The starting design, a 94-residue minibinder, lay against a DUF1758 domain-containing protein from Heterorhabditis bacteriophora. Its first and second strands made backbone hydrogen bonds with the target, flanked by contacts from its first, second and fourth helices. All structures and changes in binding were computed, not measured.

Target sequence: MVCLPCRRVKKPAATINVWFIVNKGSNYSFLAKETIEALIGKNDPFPNALRVAMQDPGSKIECHISPSDGNFADANVLVMQTLRILKVSIDVD

Starting design: SLPPSVSRRDIAAARRYLRRRGVPLLRLRLPGGRVQYALAVPDSISVAEVARITRDFLARSPSAAFRRQARRRELSDLEFLRAFVEFLAEAERQ

Co-folded model of the target and the binder:
Amino acid sequence: MVCLPCRRVKKPAATINVWFIVNKGSNYSFLAKETIEALIGKNDPFPNALRVAMQDPGSKIECHISPSDGNFADANVLVMQTLRILKVSIDVD
Amino acid sequence: SLPPSVSRRDIAAARRYLRRRGVPLLRLRLPGGRVQYALAVPDSISVAEVARITRDFLARSPSAAFRRQARRRELSDLEFLRAFVEFLAEAERQ
């Protein structure tokens, strides 16, 4: 799991530290319901997708609501490709 | 500075084991030089299974520090995995 500071791109509320599972094979990054609620605040309608600035305030990462079933149910999931977008270097063993 | 509570050799052993189990432990260098660890999880394996694999390795490690991490059974699977990678990052900073 990796920890990144996250903030909603449009109508930003709070910046929060989010713990992500890093996924090798997924096409999408996912946010748990609780994480989305913290990013949008309680006054906004709950979205199906959200653009998030992660690490770099200028980044715009599209995230979807985490599914309630399957291997990563209700988890924050980050696709590995996003780490390269965020200029995170990976030391391979 | 004090030596880390877990050796580089112990970290390398964890990385080799987890790679063989299909859940590689990545060492990430963030902008600004900060180091984090992350487990890279395939679609074919659940969070519960990743946690079980990791606990099994840590429980059998010659490192007393790793065995203490494995004994934190009050933690949920996600809490345990977070605590493990935080522990590695803290050991890296020492």

## Step 1: Position 36

The replacement p.Gln36His altered a second-strand glutamine that packed against the target's Cys3 and hydrogen-bonded to its backbone. In summary, it was a predicted setback. Histidine only grazed the target's Val2 and Cys3, perhaps because its rigid ring could not reproduce the hydrogen bond.

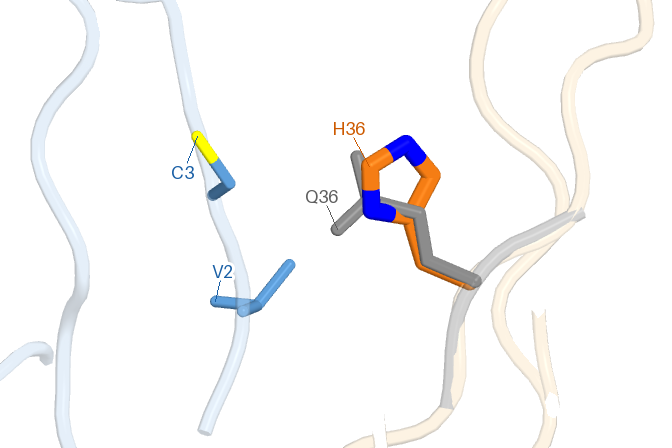
The replacement p.Gln36His beside target Val2 and Cys3, with the old side chain gray, the new one orange and target residues blue. Only one of the repeated predictions is pictured each time, with dashes for its possible hydrogen bonds; some don't hold up in repeat predictions, and the text doesn't count them.

## Step 2: Positions 19 and 26

Next, p.Arg19Asn changed a first-helix salt bridge partner of target Asp93, while p.Leu26Ile changed a first-strand contact with target Met80 and Ile90. Compared with the running best, predicted affinity fell. The complex could not be modelled reliably, so lost charge and altered branching remained only possible causes.

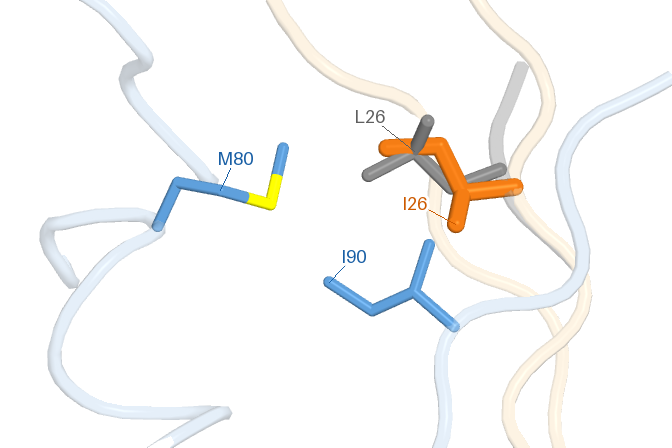
The replacement p.Leu26Ile with target Met80 and Ile90.

## Step 3: Position 86

In the fourth helix, p.Glu86Asn replaced a glutamate resting against target Trp19. For predicted binding, this was inconsequential. Asparagine kept the contact, suggesting that it needed no negative charge.

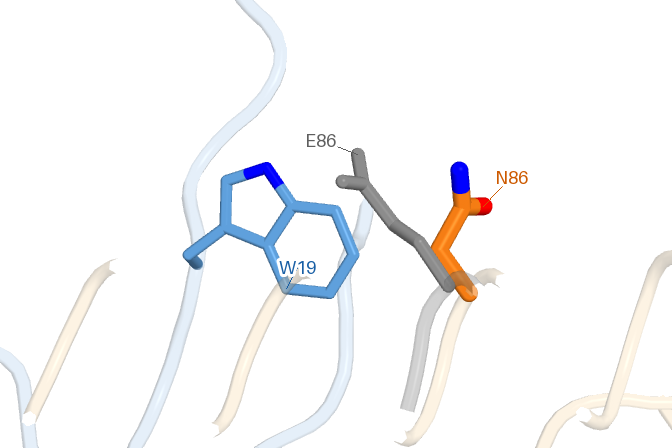
The replacement p.Glu86Asn with target Trp19.

## Step 4: Positions 41 and 85

This step combined p.Val41Trp and p.Val85Phe. Second-strand Val41 packed against target Ile21 and Phe72 amid backbone hydrogen bonds, and fourth-helix Val85 touched target Met1 and Trp19. The pair amounted to a predicted setback. No dependable binding arrangement emerged, and either aromatic ring may have been too bulky.

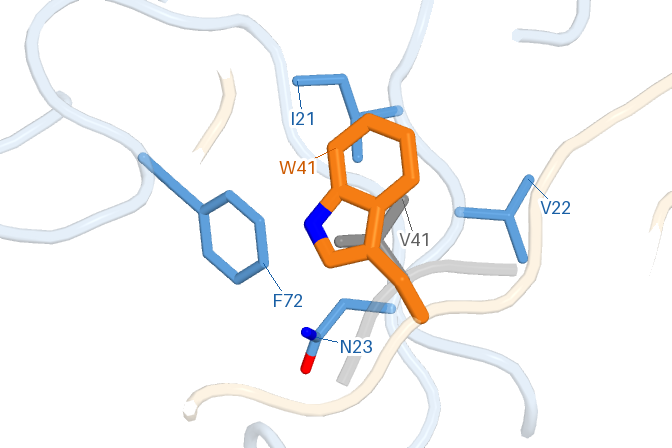
The replacement p.Val41Trp with target Ile21, Val22, Asn23 and Phe72.

## Step 5: Position 30

In the first strand, p.Leu30Met replaced a leucine touching target Val88. Against the running best, predicted affinity rose, and methionine was carried forward. It touched the same valine, so the contacts left the gain unexplained, although a flexible, unbranched chain may have fitted more comfortably.

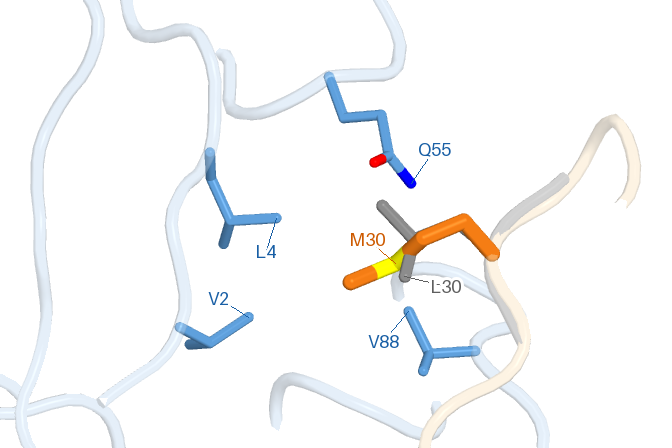
The replacement p.Leu30Met with target Val2, Leu4, Gln55 and Val88.

## Step 6: Positions 34 and 37

The replacements p.Arg34Glu and p.Tyr37Phe lay in the second strand, where Arg34 had no stable target contact and Tyr37 brushed target Met1. Together they benefited predicted binding, and both were retained. Neither position gained contacts, but binder Arg15 formed a salt bridge with target Asp93, and binder Pro31 met target Gln55. The effect may have been indirect and could not be assigned to either replacement.

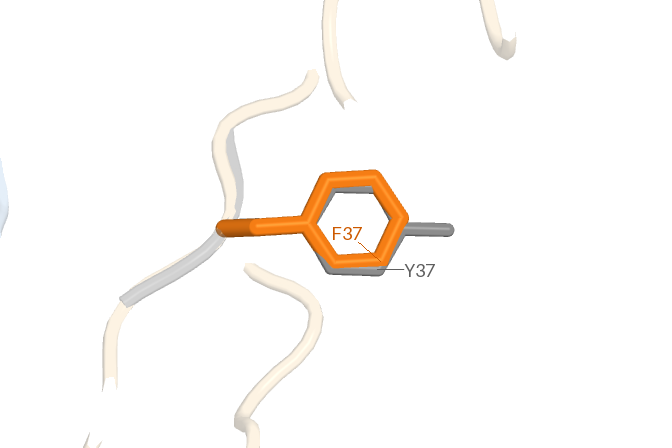
The replacement p.Tyr37Phe, with no target residue near enough to draw.

## Step 7: Positions 28 and 30

The first strand received p.Leu28Phe and p.Met30Phe. Leu28 sat among target Val2, Leu83, Val88 and Ile90, and Met30 shared Val88. The result was a large predicted setback. Phe28 additionally reached target Val22, and Phe30 reached target Leu4 and Gln55, while binder Pro31 lost Gln55. Despite their wider reach, one or both rings probably crowded this hydrophobic patch.

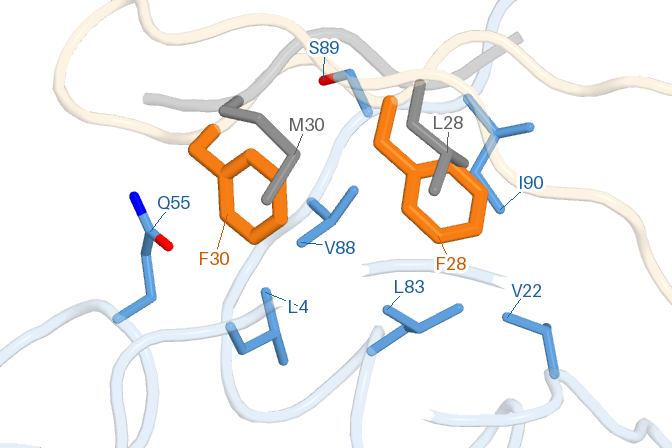
The replacements p.Leu28Phe and p.Met30Phe with target residues including Val22, Leu83, Val88 and Ile90.

## Step 8: Position 38

The replacement p.Ala38Met lengthened a second-strand side chain touching target Met1. Relative to the running best, predicted affinity dropped sharply. Methionine reached target Val22, Met80 and Leu83, but binder Leu28 lost Leu83, and binder Val41 lost its backbone hydrogen bond to target Lys24. The longer chain apparently displaced its neighbours.

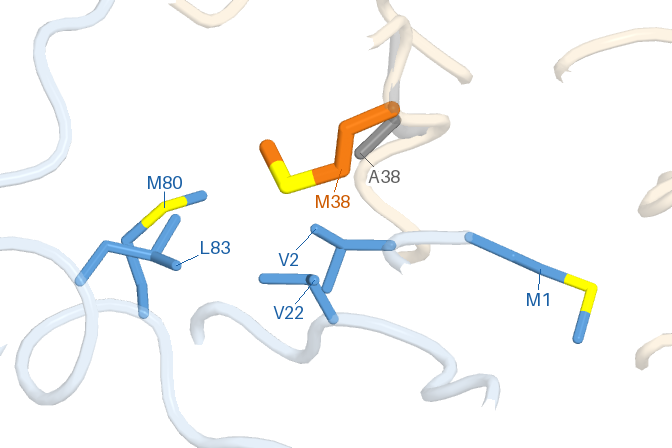
The replacement p.Ala38Met with target Met1, Val2, Val22, Met80 and Leu83.

## Step 9: Position 24

At the start of the first strand, p.Pro24Asp replaced a proline lying against target Lys24. This benefited predicted binding and entered the running best. Aspartate kept the contact and added a salt bridge, making charge complementarity the likely reason. Binder Leu39 also gained a backbone hydrogen bond with target Val22.

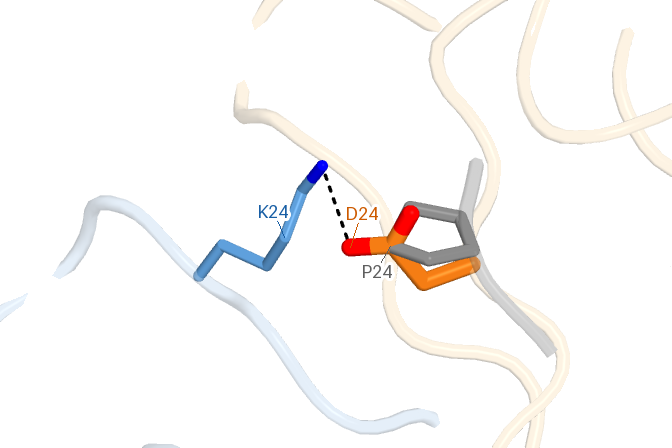
The replacement p.Pro24Asp with target Lys24.

## Step 10: Position 85

The replacement p.Val85Thr introduced a hydroxyl where valine packed against target Met1 and Trp19. It was a predicted improvement and was kept. Threonine hydrogen-bonded to the Met1 backbone, as did the backbone of binder Phe37, and binder Glu86 now hydrogen-bonded to Trp19. Similar in size to valine, threonine probably secured the target's amino terminus without crowding it, outweighing some lost packing.

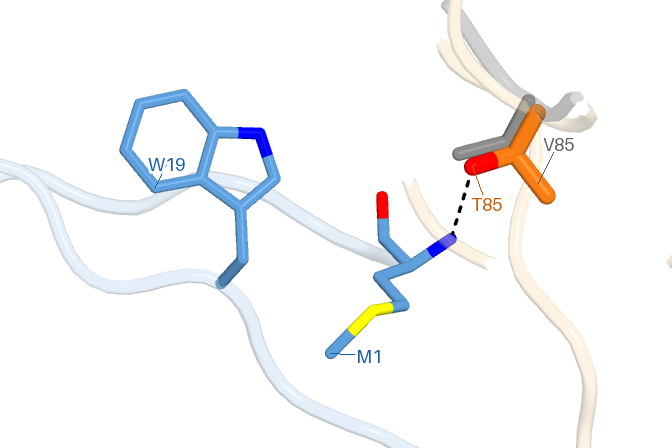
The replacement p.Val85Thr with target Met1 and Trp19.

## Step 11: Position 45

The replacement p.Ile45Val shortened a loop residue that skimmed target Asn71 and Phe72. Predicted affinity roughly matched the running best, which stood. Valine remained just as peripheral, so the missing carbon presumably mattered little.

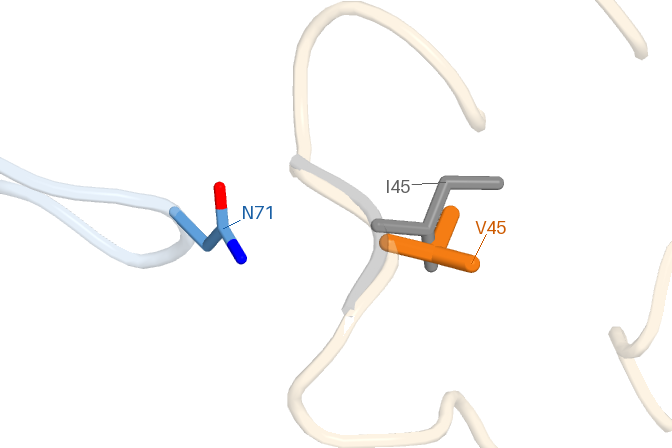
The replacement p.Ile45Val with target Asn71.

## Step 12: Positions 39 and 86

Here p.Leu39Ile accompanied p.Glu86Asp. Leu39 paired with target Val22 through its backbone, and Glu86 hydrogen-bonded to target Trp19. The pair was inconsequential for predicted binding and was set aside. Isoleucine preserved the backbone bond, whereas the shorter aspartate scarcely reached Trp19, suggesting that this side-chain bond was dispensable.

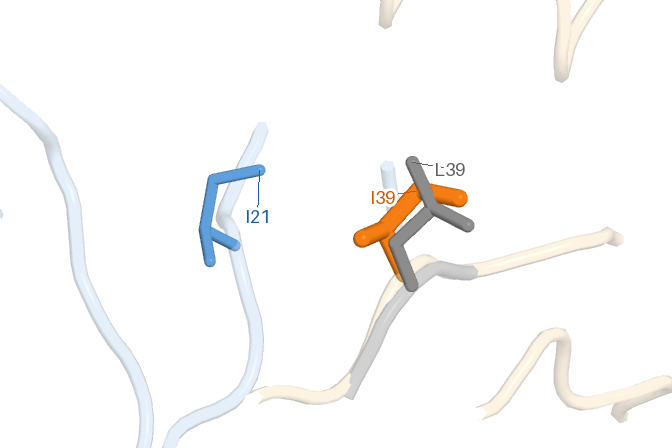
The replacement p.Leu39Ile with target Ile21.

## Step 13: Position 82

In the fourth helix, p.Arg82Gln replaced an arginine lying against target Met1 and Trp19. The change was predicted to be neutral and was not adopted. Glutamine retained only Trp19, implying that neither the charge nor the Met1 contact was essential.

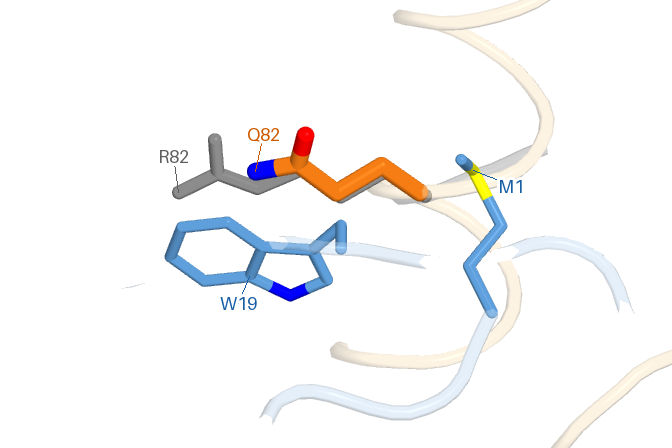
The replacement p.Arg82Gln with target Met1 and Trp19.

## Step 14: Position 37

The replacement p.Phe37Tyr restored the original residue where phenylalanine's backbone bonded to target Met1. Predicted affinity was essentially unchanged from the running best, and phenylalanine stayed. The bond persisted, as expected for an interaction independent of the ring's hydroxyl.

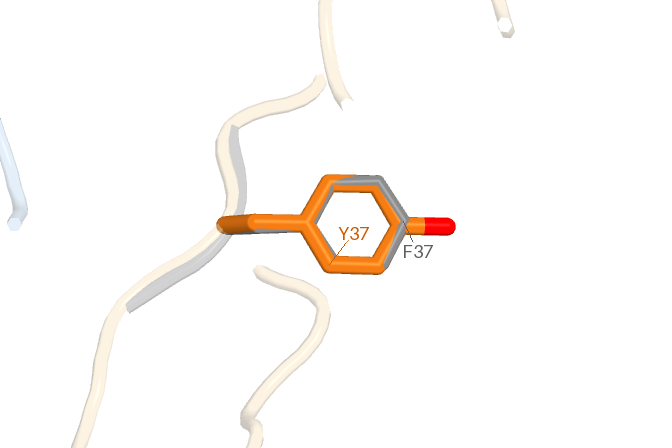
The replacement p.Phe37Tyr, with no target residue within drawing range.

## Step 15: Position 29

In the first strand, p.Arg29Ile replaced a residue making a backbone bond with target Ser89 and a salt bridge with target Asp91. It made little difference to predicted binding and was not kept. Isoleucine held the backbone bond without the bridge, perhaps because binder Arg27 already paired with Asp91.

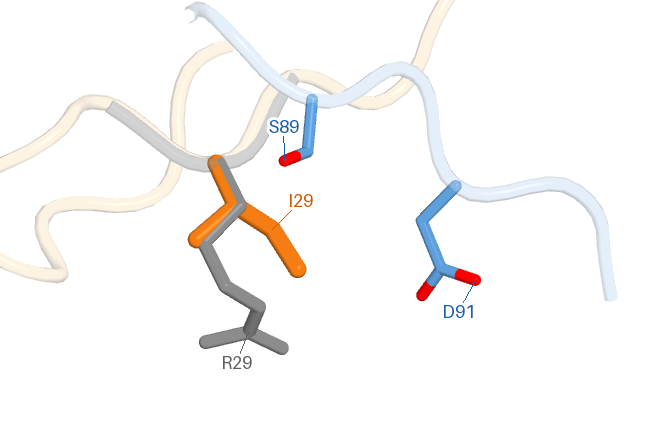
The replacement p.Arg29Ile with target Ser89 and Asp91.

## Step 16: Positions 78 and 85

The fourth helix received p.Leu78Ala and p.Thr85Phe, where Leu78 touched target Ala75 and Thr85 bonded to the target's Met1 backbone. Together they were a large predicted setback. Both new residues merely grazed Met1, binder Phe37 lost its bond to it, and binder Val41 lost target Ile21. Reduced packing, the missing hydroxyl or the ring's bulk could each have contributed.

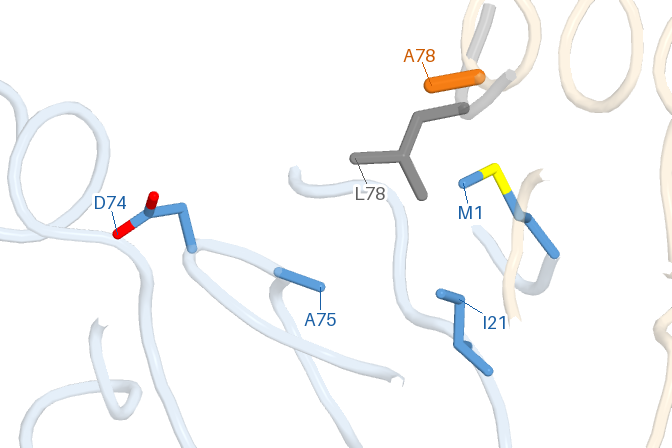
The replacement p.Leu78Ala with target Met1, Ile21, Asp74 and Ala75.

## The resulting design

The best design, from step 10, carried p.Pro24Asp, p.Leu30Met, p.Arg34Glu, p.Tyr37Phe and p.Val85Thr. Its interface was modelled with confidence, and its predicted binding far exceeded that of the start.

Final design: SLPPSVSRRDIAAARRYLRRRGVDLLRLRMPGGEVQFALAVPDSISVAEVARITRDFLARSPSAAFRRQARRRELSDLEFLRAFTEFLAEAERQ

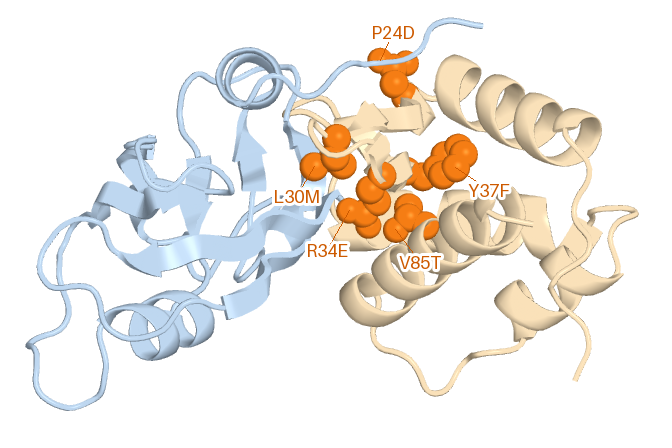
The final complex, with the target pale blue, the binder pale orange and side chains differing from the start as orange spheres.

## What the target favored

The predictions favored backbone pairing of binder positions 27 and 29 with target Asp91 and Ser89, and of positions 37, 39 and 41 with target Met1, Val22 and Lys24. Aliphatic side chains suited the hydrophobic surfaces: binder Leu26, Leu28 and Met30 over target Val2, Met80, Val88 and Ile90, and binder Val41 against target Ile21 and Phe72.

Around these, the models preferred aspartate at binder position 24 facing target Lys24, glutamine at 36 for the target's Cys3 backbone, a small residue at 38, and threonine at 85 for the target's Met1 backbone. Binder positions 29, 37, 39, 45, 82 and 86 tolerated the alternatives tried in the neutral steps.

The predictions chiefly disfavored added bulk, clearly at binder position 38 and possibly at 28, 30, 41 and 85, where aromatic replacements were tested only in pairs. The paired changes involving binder Arg19, Leu26 and Leu78 also warranted caution. Touching more of the target did not by itself improve predicted binding.